Q: The target is a type II toxin-antitoxin system RelE/ParE family toxin.

Target sequence: MGFFKIDPKGSTEHDLKRIDRQYIPRILEAIESLAENPFPVQSKKLKDSEASYRLRVGDYRIIYQVDQQNKTVVIYHIRHRKDAYKR

Starting nanobody: QWQLVESGGGLVQAGGSLRLSCTASGFPVSSLVMGWYRQTAGNEREWVALIGRGGFIIYADSVKGRFTISRDNAKNTVYLQMNSLKPEDTAVYYCTAFEVIPGSDYNDEYWGQGTPVTVSS

A model of the two together, with the target as the first chain:
């Protein structure tokens, strides 16, 4: 399996402003790991979407989609665990 | 013994450019999450740009499209190219490195002494 491109949406960069500094490097490492394996054991498919997944990093969840045809992981949000699944 | 040494700050007119350098000793720049934070008077430090160990880059919204972070492993140096500078970019810029500790809730933080940047209107 080849490396995937990581495409962080603008919402991801806004979300990072609100995150405790101690989590930022852990979140970046987790995002980078998705380039090699977009489906790590810690990742879970979201029930309401065919293409959406979440990856847990401490109290935060990385919400992303995998476009296998274009070999791209699209990062949509980084949200606190209490807010990641509302709705 | 590790050390981060910043250089390249100074006074520049709005619209101008500066290139900040951060040379590390005691560890390879590719072994840690590296980047730049900045601080204005009376405020907390805020991130500007970060580069991961594998080269993934993220920018703060306020600098995206204007600033570019890069890494030269042969020189053990991380750069911040700052273009289209605005007065609100005036700050002390800090080179940072973060060591993520496996099995821990925190990481070690390493900071340079800071390099002042002043953008006049």
């Amino acid at each position: 399996m080849g490396f995937f491109k990581i495409d962080p949406k603008g919402s991801t960069e806004h979300d990072l402003k609100r995150i405790d500094r101690q989590y930022i490097p852990r979140i970046l490492e987790a995002i980078e790991s998705l380039a090699e394996n977009p489906f790590p054991v810690q990742s879970k498919k979201l029930k309401d979407s065919e293409a959406s997944y979440r990856l847990r990093v401490g109290d935060y969840r990385i919400i992303y989609q995998v476009d296998q045809q274009n070999k791209t992981v699209v990062i949509y949000h980084i949200r606190h665990r209490k807010d990641a699944y509302k709705r | 013994q590790w050390q981060l040494v910043e250089s390249g700050g100074g006074l520049v007119q709005a619209g101008g450019s500066l290139r900040l350098s951060c040379t590390a000793s005691g560890f390879p720049v590719s072994s840690l999450v590296m980047g730049w934070y900045r601080q204005t008077a009376g405020n907390e430090r805020e991130w500007v740009a970060l580069i991961g160990r594998g080269g993934f880059i993220i920018y703060a919204d306020s600098v995206k499209g204007r600033f570019t972070i890069s890494r030269d492993n042969a020189k053990n140096t991380v750069y911040l190219q700052m273009n289209s500078l605005k007065p609100e970019d005036t700050a002390v810029y800090y080179c940072t490195a973060f060591e993520v500790i496996p099995g821990s809730d925190y990481n070690d933080e390493y900071w340079g002494q800071g390099t002042p940047v002043t953008v006049s209107s």

A: Every structure and outcome here is a computed prediction, not a laboratory measurement.

Q: The first step is F98E, in the binder's CDR3. Does binding get worse or better?

A: Worse, most likely, so the starting design remains the incumbent. F98 lies against target R21 and P25, while glutamate keeps only P25 and forms no salt bridge with the arginine. A charge may sit poorly against the nonpolar proline ring.

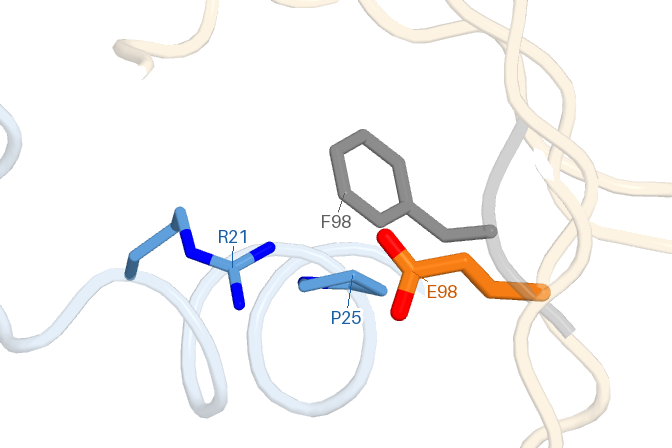
F98E beside target R21 and P25, with the old side chain gray, the new one orange and target residues blue. Each close-up shows one of several predicted models, with close polar atoms joined by dashes; only those that persist from model to model count as bonds in the text.

Q: How does binding shift, if at all, with V33T+G54D+I58R?

A: It is predicted to shift sharply downward. Originally, binder V33 touches target P25, G54 makes a backbone hydrogen bond to target E32, and I58 covers target L16 and L28. The variant cannot be placed reliably. Arginine among leucines and aspartate near glutamate are both plausible liabilities.

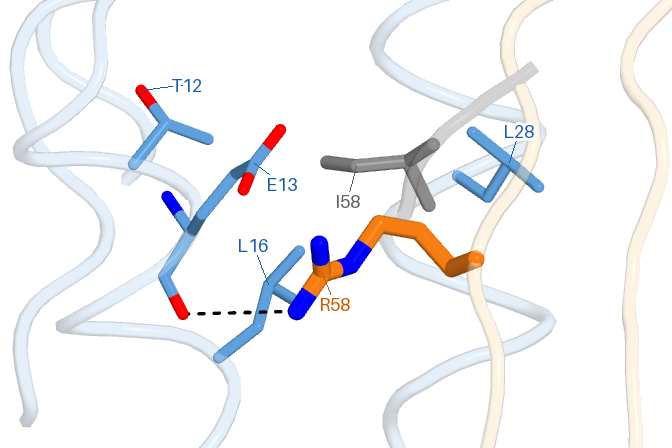
I58R with target T12, E13, L16 and L28.

Q: Does binding survive L50N+G54P+F56S, all in CDR2, intact?

A: No, it weakens greatly in the prediction, and no dependable binding arrangement emerges. Binder L50 had met target L28, and F56 had spanned target I6, P8, L28, I31 and E32. Small polar replacements give up hydrophobic surface, while proline could distort the backbone that bonds to E32. Their effects cannot be separated.

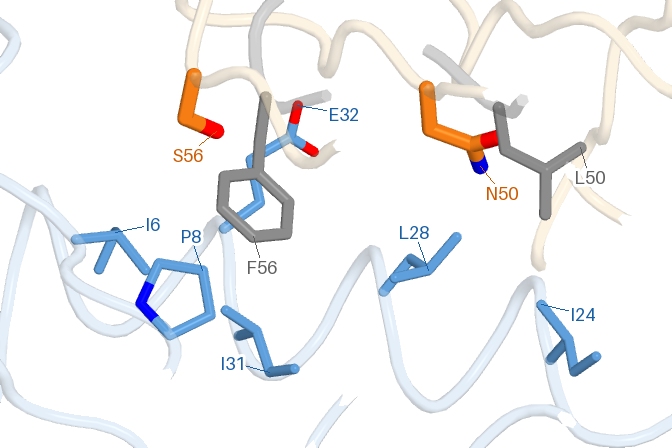
F56S and L50N with target I6, P8, I24, L28, I31 and E32.

Q: After F98N, does the binder attach better than before?

A: Yes, it is predicted to attach better, and this becomes the incumbent. Asparagine keeps target P25 and gives up R21. Binder L50 leaves target L28, but CDR3 gains: P102 meets target E29, while N107 touches target R26 and hydrogen-bonds to the backbone of target Q22. A small, neutral, polar residue may let the loop settle closer.

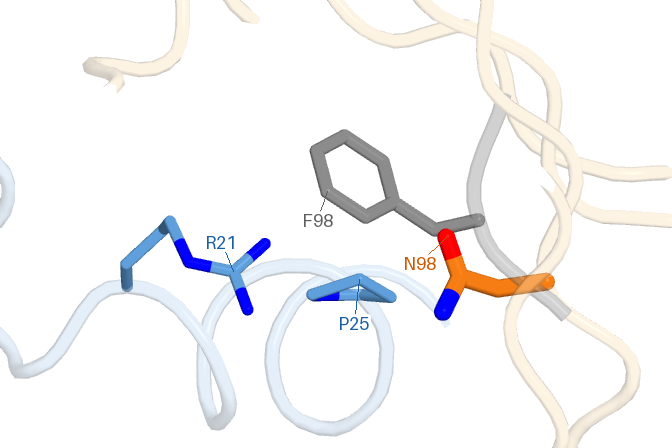
F98N with target R21 and P25.

Q: How does P28T+F56L+N98Y compare with the incumbent in affinity?

A: Its predicted affinity falls short. Binder position 28, in CDR1, has no lasting contact either way, and Y98 still meets target P25. L56 keeps target I31 and E32 but misses I6 and P8. The CDR3 contacts of P102 with target E29 and N107 with target R26 also disappear, so the cost could lie in CDR2, CDR3 or both.

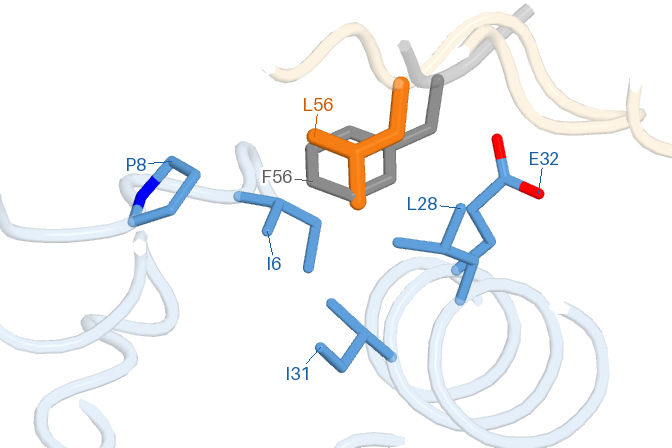
F56L with target I6, P8, L28, I31 and E32.

Q: Could I58L weaken the interaction?

A: Unlikely; it is expected to stay similar, and the incumbent keeps I58. Leucine retains target L28 and loses L16, while binder L50 and F56 pick up L28. The neighbors may compensate for a differently branched hydrophobic side chain.

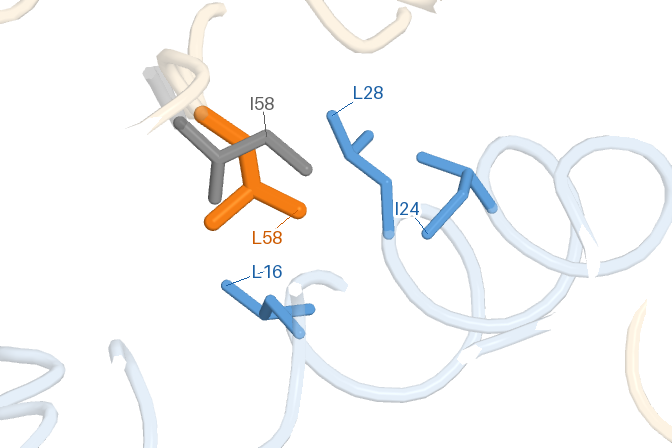
I58L with target L16, I24 and L28.

Q: Is binding worse or better with F56L+N98L+V100I?

A: Far worse, according to the prediction. Binder L56 loses target I6 and P8, though it gains L28. In CDR3, L98 and I100 keep their predecessors' partners, but P102 leaves target E29. Losing the aromatic ring may contribute, although the contacts do not explain so large a drop.

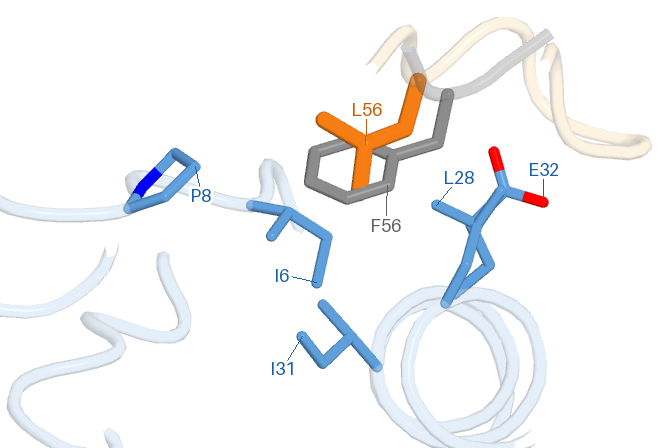
F56L among target I6, P8, L28, I31 and E32.

Q: Which way, if any, does R53T shift binding?

A: Downward, in the prediction. R53, in CDR2, forms a salt bridge with target E29. Threonine touches and hydrogen-bonds to E29 and keeps the backbone bond to target E32, but has no charge to offer. Binder P102 also loses E29, and N107 its bond to target Q22. Neutral contacts seem an incomplete substitute for the charge pair.

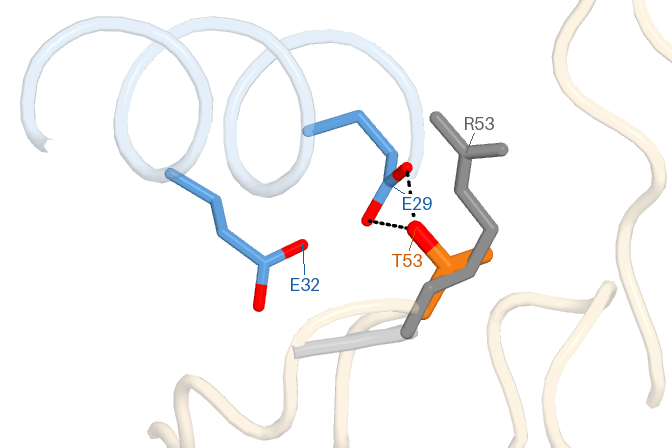
R53T with target E29 and E32.

Q: Does binding come through V33L+N98F+P102F intact?

A: No, it is predicted to weaken. Binder positions 33 and 98 keep their partners, while F102 trades target E29 for A30, S33, P40, Q42 and L55. Binder R53 gains a salt bridge with target E36, but both it and G55 lose their backbone bonds to target E32. The broader CDR3 contact may come at the expense of CDR2's fit.

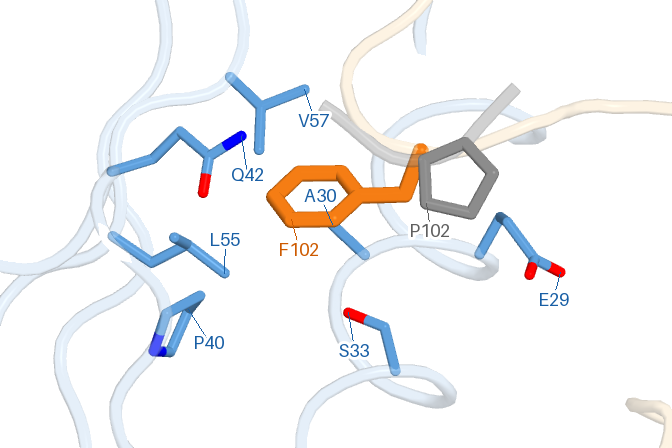
P102F with target E29, A30, S33, P40, Q42 and L55.

Q: Does the binder attach better after L50V+G52K+G54N?

A: No, it is expected to attach far less well. In the incumbent, L50 rests on target I24 and P25, G52 grazes target L28 and E32, and G54 bonds to E32. The variant's placement is too uncertain to read contacts from. Possibly CDR2 lacks room for side chains at those glycines.

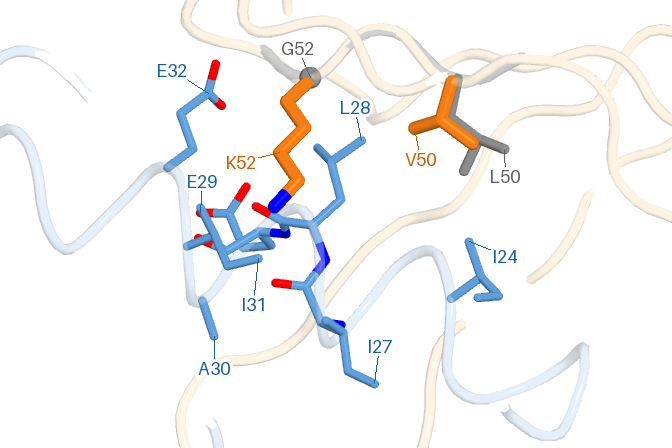
L50V and G52K, laid onto the earlier design's pose, near target I24, L28, I31 and E32.

Q: How does the affinity of P28T+N98F+S104T compare with the incumbent's?

A: It is predicted to fall short. Binder T28 makes no steady contact, F98 regains target R21, and T104 turns a faint touch on target R26 into a backbone hydrogen bond. In the framework, W47 loses target I24 and D61 loses its salt bridge with target K17. Undoing F98N is a reasonable suspect, since that swap helps on its own.

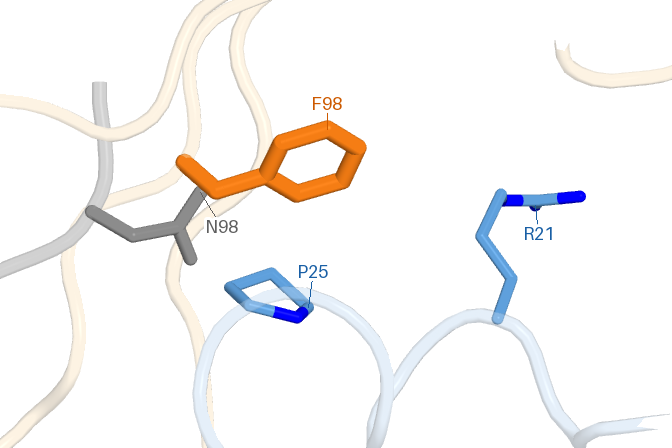
N98F with target R21 and P25.

Q: Could G54N+N98I+N107H weaken the interaction?

A: Yes, the prediction has it much weaker. Binder N54 keeps the backbone bond to target E32 and I98 stays on target P25, but H107 only skims target Q22 and R26, losing the hydrogen bond to Q22. Binder V33 also leaves P25, P102 leaves target E29, and D61's salt bridge with target K17 breaks. No single swap can be blamed for such scattered losses.

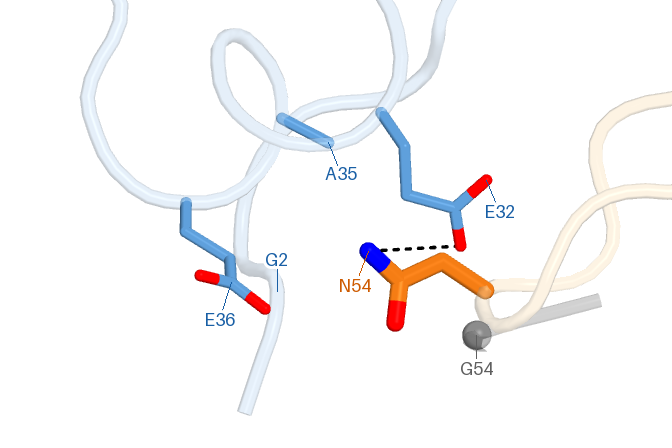
G54N with target G2, E32, A35 and E36.

Q: Does V33I+G55Q+F56P make binding worse or better?

A: Far worse, as modelled. Binder I33 trades target P25 for E29, and Q55 reaches target F4 and I6. P56 still touches target I31 and E32 but loses I6, P8 and the backbone bond to E32. Proline lacks both phenylalanine's reach and a backbone NH, which may account for much of the drop.

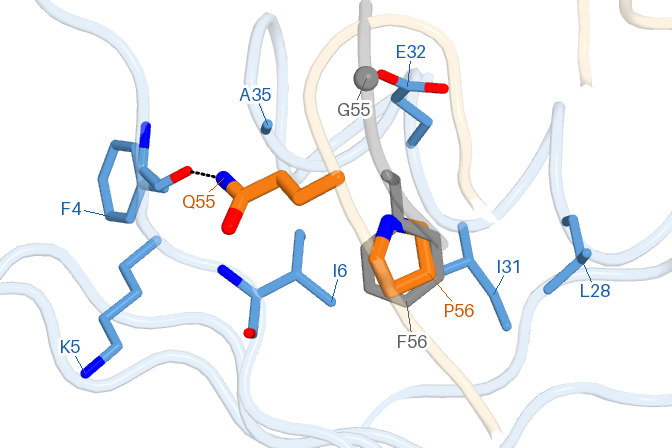
F56P and G55Q with target F4, I6, L28, I31 and E32.

Q: How does binding shift, if at all, with G55K?

A: It is computed to shift steeply downward. The backbone bond to target E32 survives and binder L50 gains target L28, so the contacts offer no explanation. This CDR2 turn may need a backbone shape that glycine adopts most easily.

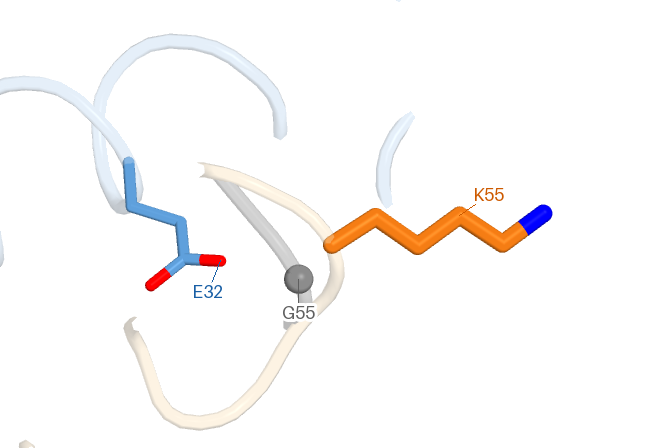
G55K with target E32.

Q: Does binding survive V100E intact?

A: No, predicted binding weakens severely. V100, in CDR3, nestles against target P25, R26 and E29. Glutamate exchanges that fit for a salt bridge with R26, while binder P102, N107 and W111 lose their links to target E29, Q22 and R21 respectively. Despite its charged residues, this patch seems to prefer nonpolar contact with their carbon chains, and E29 may repel another acid.

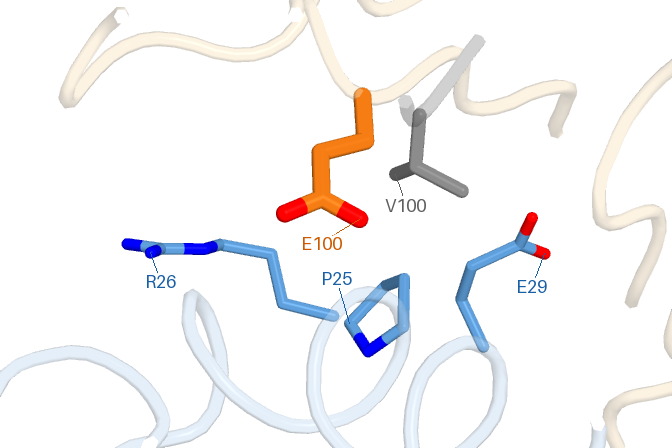
V100E with target P25, R26 and E29.

Q: After I58F+V100I+S104T, does the binder attach better?

A: Yes, it attaches better in the prediction and becomes the incumbent. Binder F58 keeps target L16 and L28 and adds I24, I27 and I31. I100 retains valine's partners, T104 only brushes target R26, as serine does, and N107 loses its bond to target Q22. Fuller coverage of the hydrophobic patch by F58 is a plausible explanation, though that swap is not isolated.

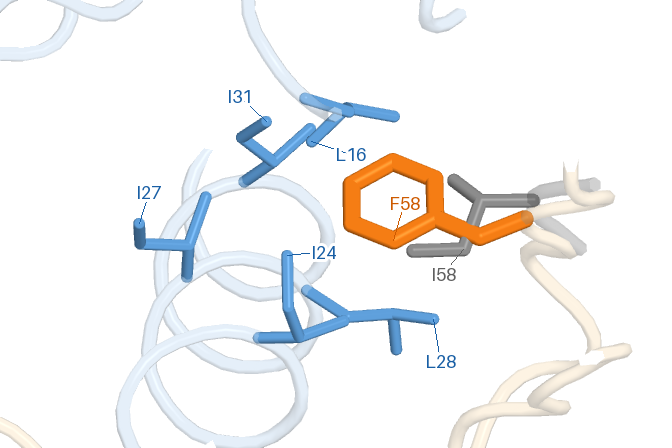
I58F with target L16, I24, I27, L28 and I31.

Q: How does G52A+F56L+D105P compare with this incumbent in affinity?

A: It falls short in predicted affinity. Binder A52 makes firmer contact with target L28 and E32, but L56 loses L28, though it keeps target I6 and P8. P105 gives up the salt bridge with target R26. Binder F58 gains target P8 and E13 while it and W47 lose target I24. The missing charge pair or the altered packing could be responsible.

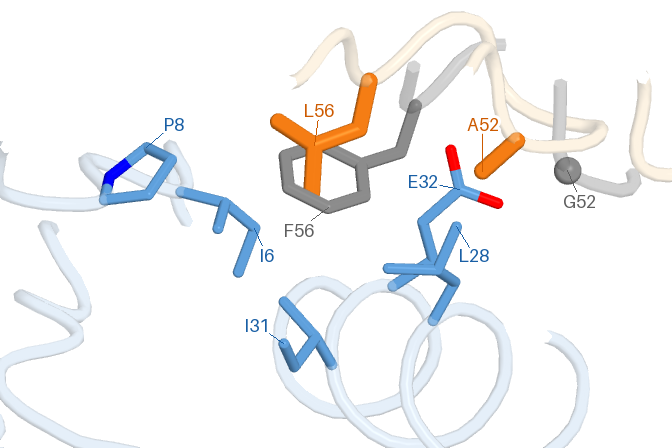
F56L and G52A with target I6, P8, L28, I31 and E32.

Q: Which design is best overall?

A: The one carrying I58F+F98N+V100I+S104T. It is predicted to bind far better than the starting design, with moderate confidence in its interface.

Final sequence: QWQLVESGGGLVQAGGSLRLSCTASGFPVSSLVMGWYRQTAGNEREWVALIGRGGFIFYADSVKGRFTISRDNAKNTVYLQMNSLKPEDTAVYYCTANEIIPGTDYNDEYWGQGTPVTVSS

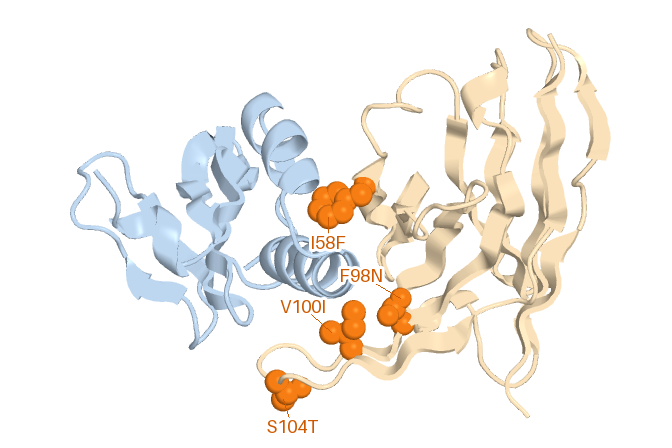
The whole final complex, with the target pale blue, the binder pale orange and side chains that differ from the start as orange spheres.

Q: What does this target want from a binder?

A: The predictions favor hydrophobic cover for target I6, P8, L16, I24, I27, L28 and I31, supplied by binder F56 and F58 with W47 and L50 alongside. Every variant replacing F56 fares worse, though always with other swaps present. They also favor a CDR2 backbone bonded to target E32 from positions 53 to 56, with glycine at 55 and perhaps at 52 and 54.

In CDR3, they favor small, neutral asparagine at 98 beside target P25, and valine or isoleucine at 100 against target P25, R26 and E29. Around this core, binder R53, D61, K64 and D105 pair with target E29, K17, E13 and R26 respectively, although only R53's value is supported by a lone swap.

They argue against glutamate at binder 98 or 100, lysine at 55 and removing the charge at 53. More tentatively, they disfavor proline in the CDR2 turn and polar replacements at 50, 56 or 58.